Editing a minibinder against a Paraburkholderia MarR regulator

The surface this binder covers is made of helices and neighbouring loops, where hydrophobic side chains lie among arginines and exposed backbone groups. It belongs to a MarR family winged helix-turn-helix transcriptional regulator from Paraburkholderia. All structures and outcomes here are computed predictions, not measurements.

Target sequence: MHSKDHQSDYCFALRQASRHISKLYERHLSEAGITPTQFSILSTLGHCSSLTMAELAKAMVMDRTTLVRALQPLFRRGFVAVPAAGQNNRRLRVVLTSSGLTKLDEAAAHWAAAQASFERSFGPQQAVHLQSELFRMTNDVSDR

Starting binder, 63 residues with two helices: DEELEREIREYRKEYRRIERENKRILERVKGSKNAKAVAEKLAEEFNAFVAEMAGKILMLMPD

In silico complex, binder last:
């Protein structure tokens, strides 16, 4: 039915795979009380220390409105902040708070469990190879 | 641009005002049985301020 109508449809296959793996990660990350999108935002800020709105939107592949809405619960929970200190300029930076870092550390264990669960189900070597091919796909053909 | 810069100035001014007031309140209740509850309430109110005001300003920023 679904796959028979799209036997060779690479786009459909990727959409189905994305939905499947997202549910796995959602189940694990819910144990830390955050979504996969929220985990990705916290993780990005943990790696980059601070980012402007434009930088964070680019890293998340989100438009501004989507990103602002995703940030609202993180602001309200105190996981991210917009410090008052800094230059008197037209740009504000988003930073990870100490509470956000604690939440990220907690969630990382659940993220690792999701990683392990996927590798157990799909095969560890197959999972690593799949990820490499997906990165190659997005890096090699992004403009053309 | 003028609107964005004005909003950023007002945000920073109010942020610092709240920070100072919260620090003063927490010093007054330090060691009391209510210190934890007061700190949690102040943090919740501050986080709501940040969510509202930073959200408005971030939507005004150019892409």
């Amino acid at each position: 039915m679904h796959s028979k109508d799209h036997q060779s449809d690479y786009c459909f296959a990727l959409r189905q795979a994305s939905r499947h793996i997202s549910k796995l990660y959602e189940r694990h990350l819910s144990e830390a009380g955050i979504t996969p999108t929220q985990f990705s935002i916290l993780s990005t800020l943990g790696h980059c220390s601070s980012l402007t709105m434009a930088e964070l939107a680019k890293a998340m592949v989100m438009d501004r409105t989507t990103l602002v809405r995703a940030l609202q619960p993180l602001f309200r929970r105190g996981f991210v902040a917009v410090p008052a200190a800094g230059q008197n300029n037209r740009r504000l930076r988003v930073v990870l708070t100490s509470s956000g870092l604690t939440k990220l550390d907690e969630a990382a264990a659940h993220w690792a469990a999701a990683q392990a669960s996927f590798e157990r189900s799909f095969g560890p070597q197959q999972a690593v190879h799949l990820q490499s091919e997906l990165f190659r796909m997005t890096n090699d053909v992004s403009d053309r | 641009d003028e609107e964005l810069e004005r909003e950023i100035r007002e945000y920073r001014k109010e942020y610092r005002r709240i920070e100072r007031e919260n620090k003063r309140i927490l010093e007054r209740v330090k060691g009391s049985k209510n210190a934890k509850a007061v700190a949690e309430k102040l943090a919740e109110e501050f986080n709501a301020f940040v969510a509202e005001m930073a959200g408005k300003i971030l939507m005004l920023m150019p892409d």

Each variant is made from the baseline, the best design so far, and compared with it. The starting binder is the first baseline.

Binder Val50, in the second helix, rests against target Phe75. Is V50L predicted to weaken or strengthen binding?

Prediction: It weakens binding greatly. Leucine keeps the Phe75 contact and reaches target Ala81, while binder Glu5 loses its packing on target Arg90. The longer side chain may shift how the binder sits. Val50 stays.

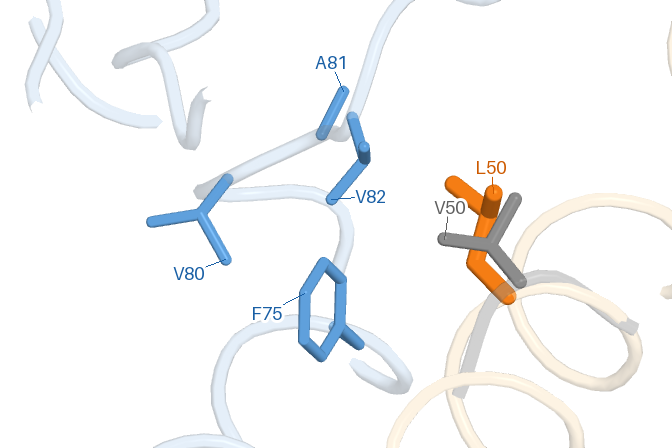
V50L beside target Phe75 and Ala81, with the old side chain gray, the new one orange and target residues blue. Each close-up shows one of several predicted models, with close polar atoms joined by dashes; some don't hold up in repeat predictions, and the text doesn't count them.

Binder Tyr11, in the first helix, lies against target Val82 and hydrogen-bonds to its backbone. Does Y11F improve predicted binding?

Prediction: No, it is far worse. Phenylalanine touches target Leu92 and loses both interactions with Val82. Since only the hydroxyl is removed, its hydrogen bond probably holds the ring in place. The edit is dropped.

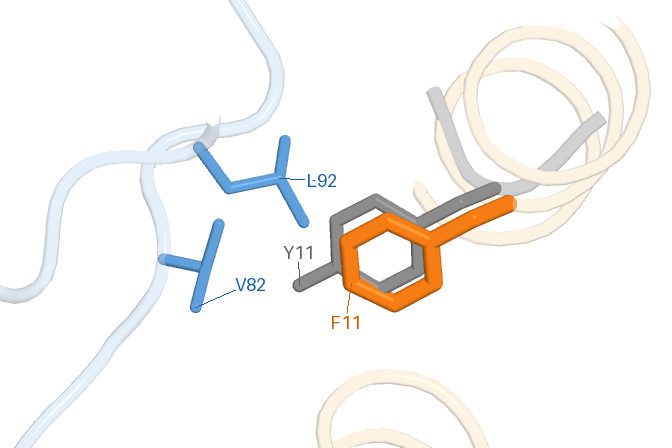
Y11F with target Val82 and Leu92.

Binder Phe46, in the second helix, has no steady contact with the target. Is F46Y harmful or helpful?

Prediction: Very harmful, apparently. Tyrosine only grazes target Ala81, and the backbone of binder Leu58 gains a hydrogen bond to target Arg64. These contacts do not explain the setback. Phe46 stays.

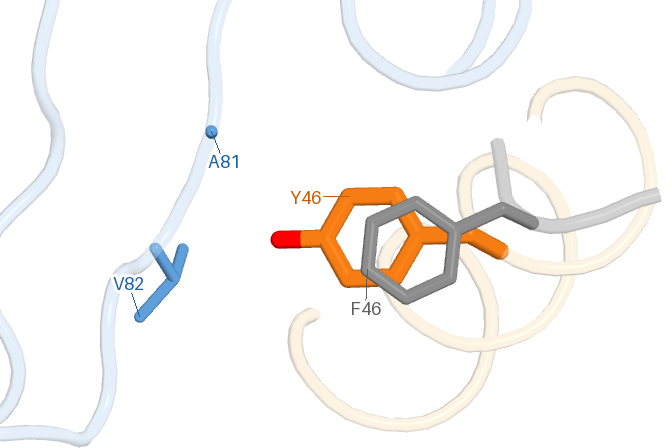
F46Y with target Ala81 and Val82.

Binder Gly55, in the second helix, lightly brushes target Val68 and Gln72. Would G55L improve, impair or maintain modelled binding?

Prediction: It likely impairs it. Leucine presses against target Val68, Gln72 and Phe75, but the backbone hydrogen bond from binder Ala51 to Gln72 disappears. Glycine may allow a close approach that added bulk prevents, and it is retained.

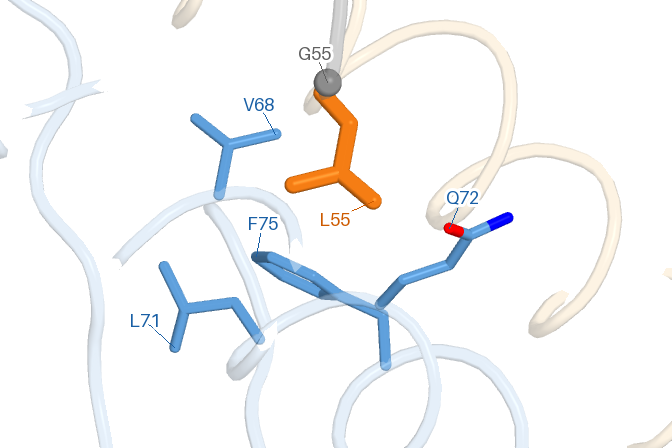
G55L among target Val68, Leu71, Gln72 and Phe75.

Y11S puts a small hydroxyl-bearing residue in place of binder Tyr11, which both touches and hydrogen-bonds to target Val82. Is it expected to weaken or strengthen binding?

Prediction: It weakens binding sharply, and the binder cannot be placed reliably on the target. Serine is presumably too short to carry its hydroxyl to the same backbone site. The baseline stands.

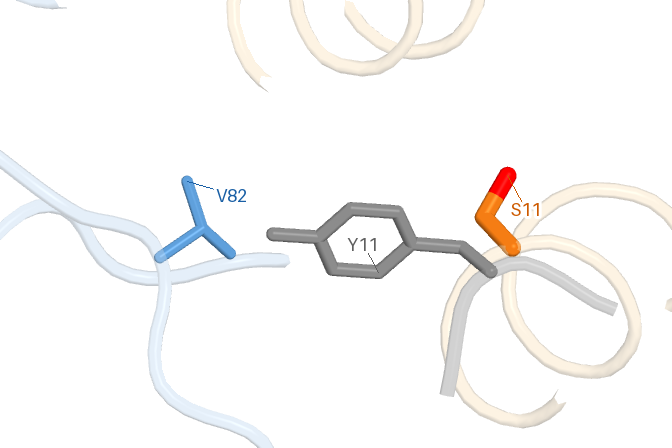
Y11S with target Val82.

Binder Asp1, in the loop at the start of the chain, makes only glancing contact with target Arg90. Does D1I make for better predicted binding?

Prediction: No, it is much worse, and no dependable bound arrangement emerges. So faint a contact does not account for this, although aspartate can stabilise the start of a helix in a way isoleucine cannot. Asp1 stays.

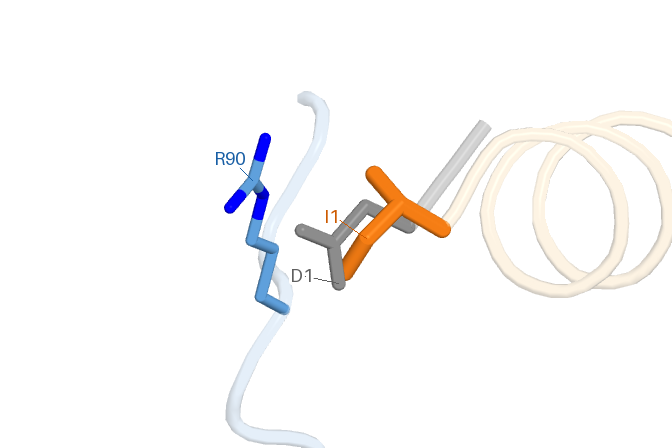
D1I with target Arg90.

Y11V trades binder Tyr11, the partner of target Val82, for a short, branched hydrophobic residue. Is it harmful or helpful?

Prediction: Very harmful, it seems, and the binder's position becomes uncertain. Valine offers neither the ring nor the hydroxyl. Together with phenylalanine and serine, it suggests that this site needs both reach and a hydrogen-bonding tip. Tyr11 is kept.

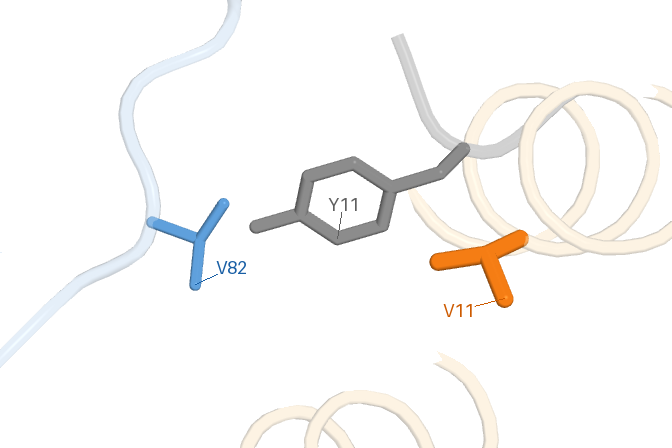
Y11V with target Val82.

Binder Ile57, in the second helix, sits against target Leu92. Would I57K improve, impair or maintain computed binding?

Prediction: It likely impairs it severely. There is no trustworthy complex from which to read new contacts. A charged lysine is plausibly a poor partner for the hydrocarbon side chain of Leu92. Ile57 stays.

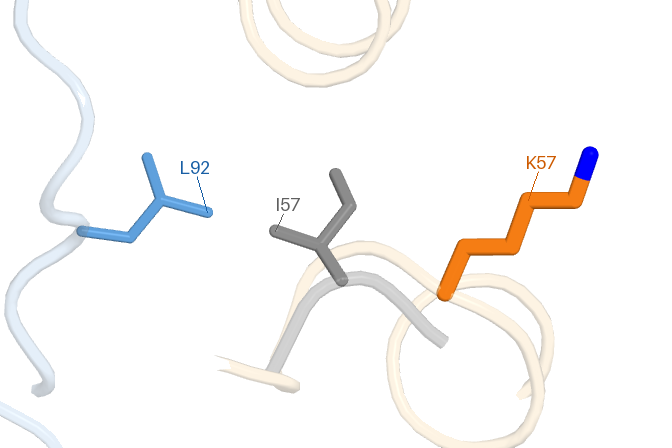
I57K laid onto the baseline's pose, with target Leu92.

Binder Ala54, in the second helix, nestles against target Phe75 and Val82. Does A54L weaken or strengthen modelled binding?

Prediction: It weakens it considerably. Leucine touches the same pair, and the backbone of binder Pro62 gains a hydrogen bond to target Arg64. However, binder Ala51 loses its bond to target Gln72, and binder Ile57 leaves target Leu92. The extra bulk probably acts as a wedge, and the edit is set aside.

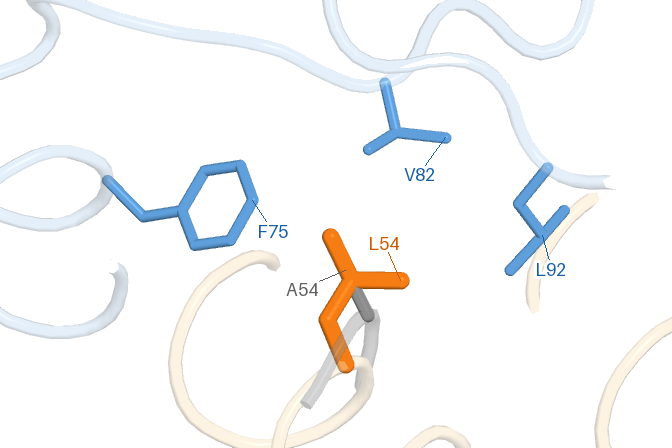
A54L with target Phe75, Val82 and Leu92.

Binder Ile8, in the first helix, leans on target Arg90 and Leu92. Is the binder predicted to hold the target better with I8N?

Prediction: No, it fares far worse, with no reliable placement on the target. A polar amide probably cannot replace isoleucine's hydrophobic fit against this loop. Ile8 stays.

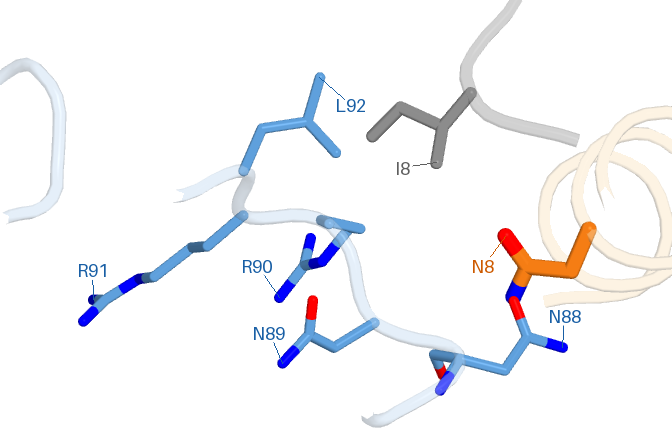
I8N laid onto the baseline's pose, with target Asn88 through Leu92.

Binder Met61, in the tail after the second helix, touches target Arg91 and hydrogen-bonds through its backbone to target Arg64. Is M61W harmful or helpful?

Prediction: Harmful, apparently. Tryptophan keeps the backbone bond but lies against target Ala54 instead of Arg91. Binder Arg12 gains packing and a hydrogen bond with target Asn89, while binder Met59 loses target Val68. The large ring may displace the end of the helix. The baseline is unchanged.

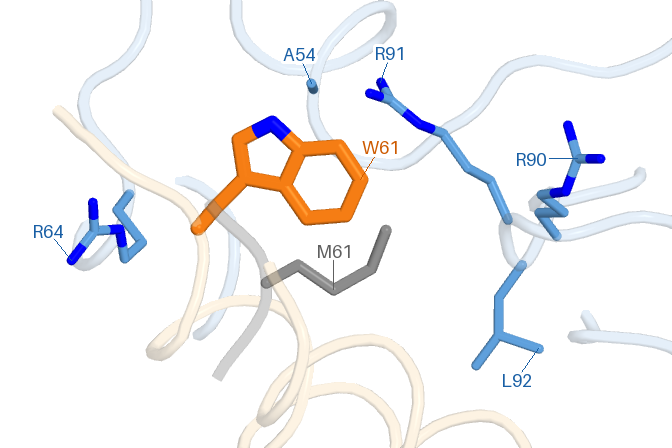
M61W with target Ala54, Arg64 and Arg91.

Binder Asp63, at the tip of the tail, forms a salt bridge with target Arg64. Would D63T improve, impair or maintain predicted binding?

Prediction: It likely maintains it. Threonine only skims Arg64, while binder Arg9 meets target Asn89 and binder Met61 meets target Met53. Either the salt bridge contributes little or these contacts offset its loss. With no clear gain, Asp63 stays.

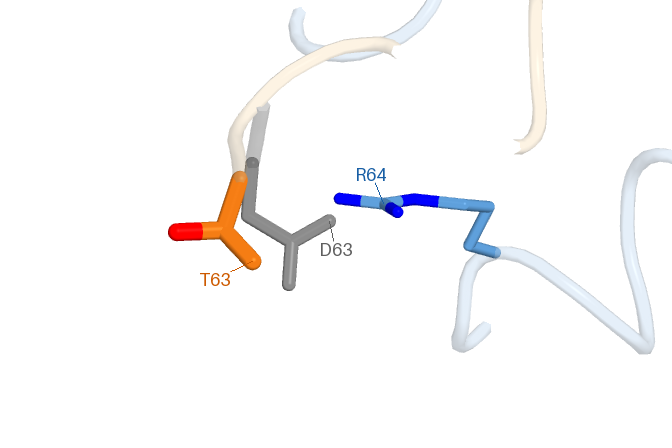
D63T with target Arg64.

Binder Glu52, in the second helix, scarcely reaches target Gln72. Does E52Y weaken or strengthen computed binding?

Prediction: Neither; it is about steady. Tyrosine makes the same marginal contact, which suggests that this position lies outside the working interface. The edit is not carried forward.

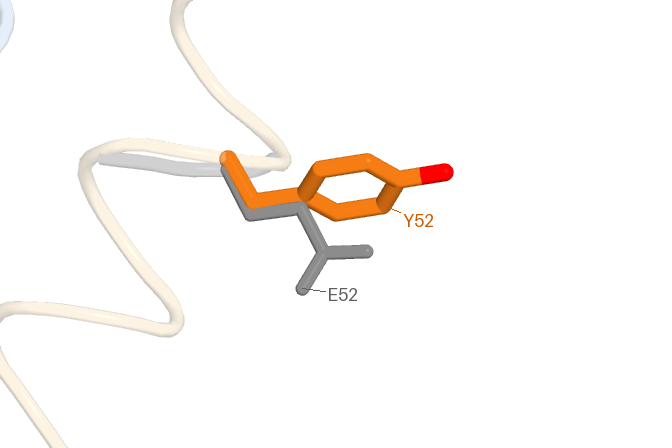
E52Y, with no target residue close enough to be drawn.

Binder Leu58, late in the second helix, packs against target Met53 and Phe75. Does L58M give better predicted binding?

Prediction: Yes, binding goes up. Methionine keeps Met53 and exchanges Phe75 for target Arg64, Leu67 and Val68. Binder Asn47 also gains a hydrogen bond to the backbone of target Arg76. A flexible, unbranched chain may fit this largely hydrophobic patch more easily. This variant becomes the baseline.

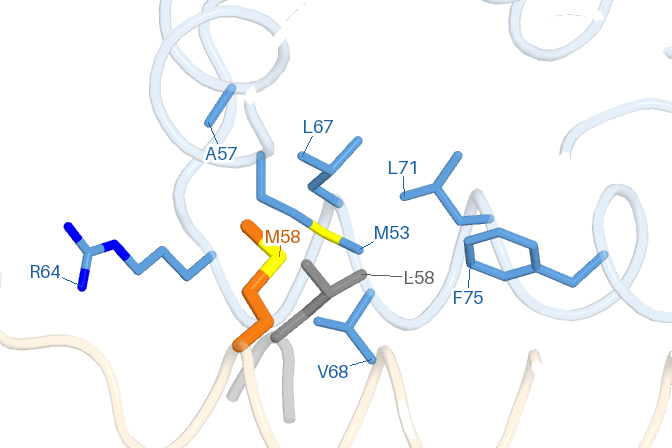
L58M among target Met53, Arg64, Leu67, Val68 and Phe75.

In this baseline, binder Glu5 in the first helix lies against target Arg90 and forms a salt bridge with it. Is E5Y harmful or helpful?

Prediction: Neither, apparently. Tyrosine settles against target Asn89 instead, and binder Arg12 gains a hydrogen bond to the backbone of target Gln87. The exchange seems roughly even, so Glu5 stays.

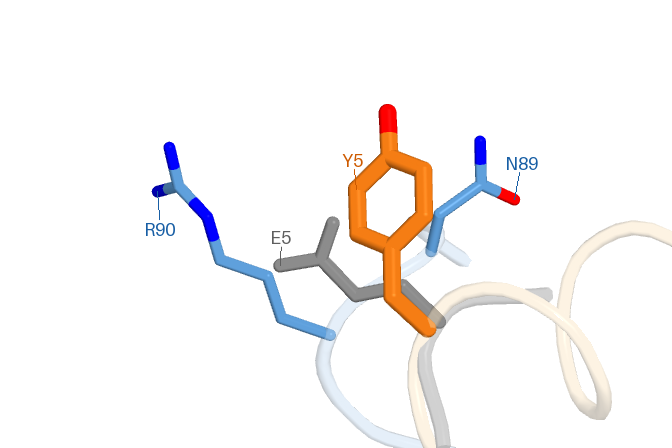
E5Y with target Asn89 and Arg90.

In the baseline's tail, binder Met61 now makes only its backbone hydrogen bond to target Arg64. Would M61Q improve, impair or maintain modelled binding?

Prediction: It likely improves it. Glutamine keeps that bond, rests on target Arg91 and hydrogen-bonds to the backbone of target Leu92. Binder Pro62 also meets Arg91 and binder Arg12 bonds to the backbone of target Gln87, while binder Glu5 loses both interactions with target Arg90. A slim polar side chain may satisfy exposed backbone here better than methionine or bulky tryptophan. The edit is kept.

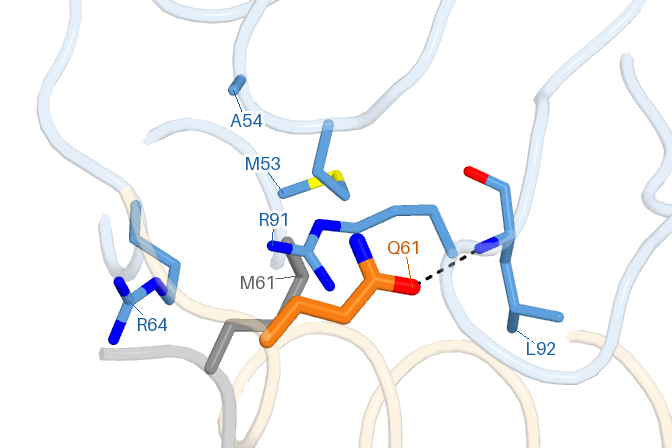
M61Q with target Arg64, Arg91 and Leu92.

The best design overall is L58M+M61Q. It is predicted to be far better than the start, and its interface is modelled with confidence.

Final sequence: DEELEREIREYRKEYRRIERENKRILERVKGSKNAKAVAEKLAEEFNAFVAEMAGKIMMLQPD

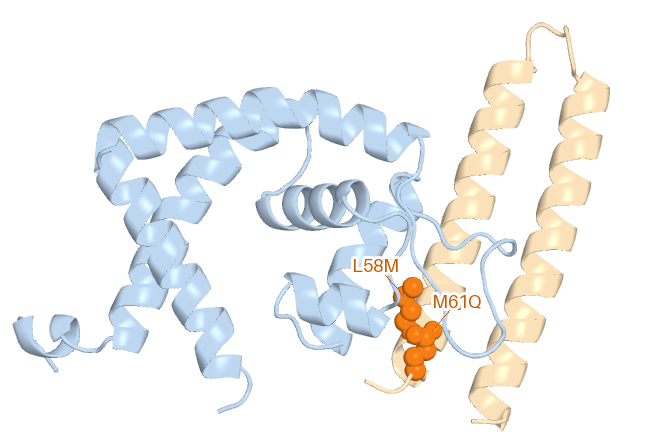
The whole final complex, with the target pale blue, the binder pale orange and the L58M+M61Q side chains as orange spheres.

The predictions favor a binder that combines close hydrophobic packing with hydrogen bonds to the target's loop backbone. On the binder's first helix, that means hydrophobic Ile8 against target Leu92, and Tyr11 with both ring and hydroxyl at target Val82. Binder Arg12 and Tyr15 also contact the loop around target Ala84, though no variant tests them.

On the binder's second helix, the predictions favor compact Val50 and Ala54 facing target Phe75, glycine at position 55, and hydrophobic Ile57 at target Leu92. Methionine is preferred at binder position 58. In the final complex it touches target Met53 and Phe75, as leucine does at the start, so its advantage may lie in fit more than in new partners. At binder position 61, glutamine is favored, reaching the backbone of target Leu92.

Binder positions 5, 52 and 63 tolerate the edits tried, even where a salt bridge is lost. The predictions argue against extra bulk at 50, 54, 55 and 61, polar or charged residues at 8 and 57, and replacing Tyr11. They also disfavor D1I and F46Y, so a position with little target contact is not necessarily free to change.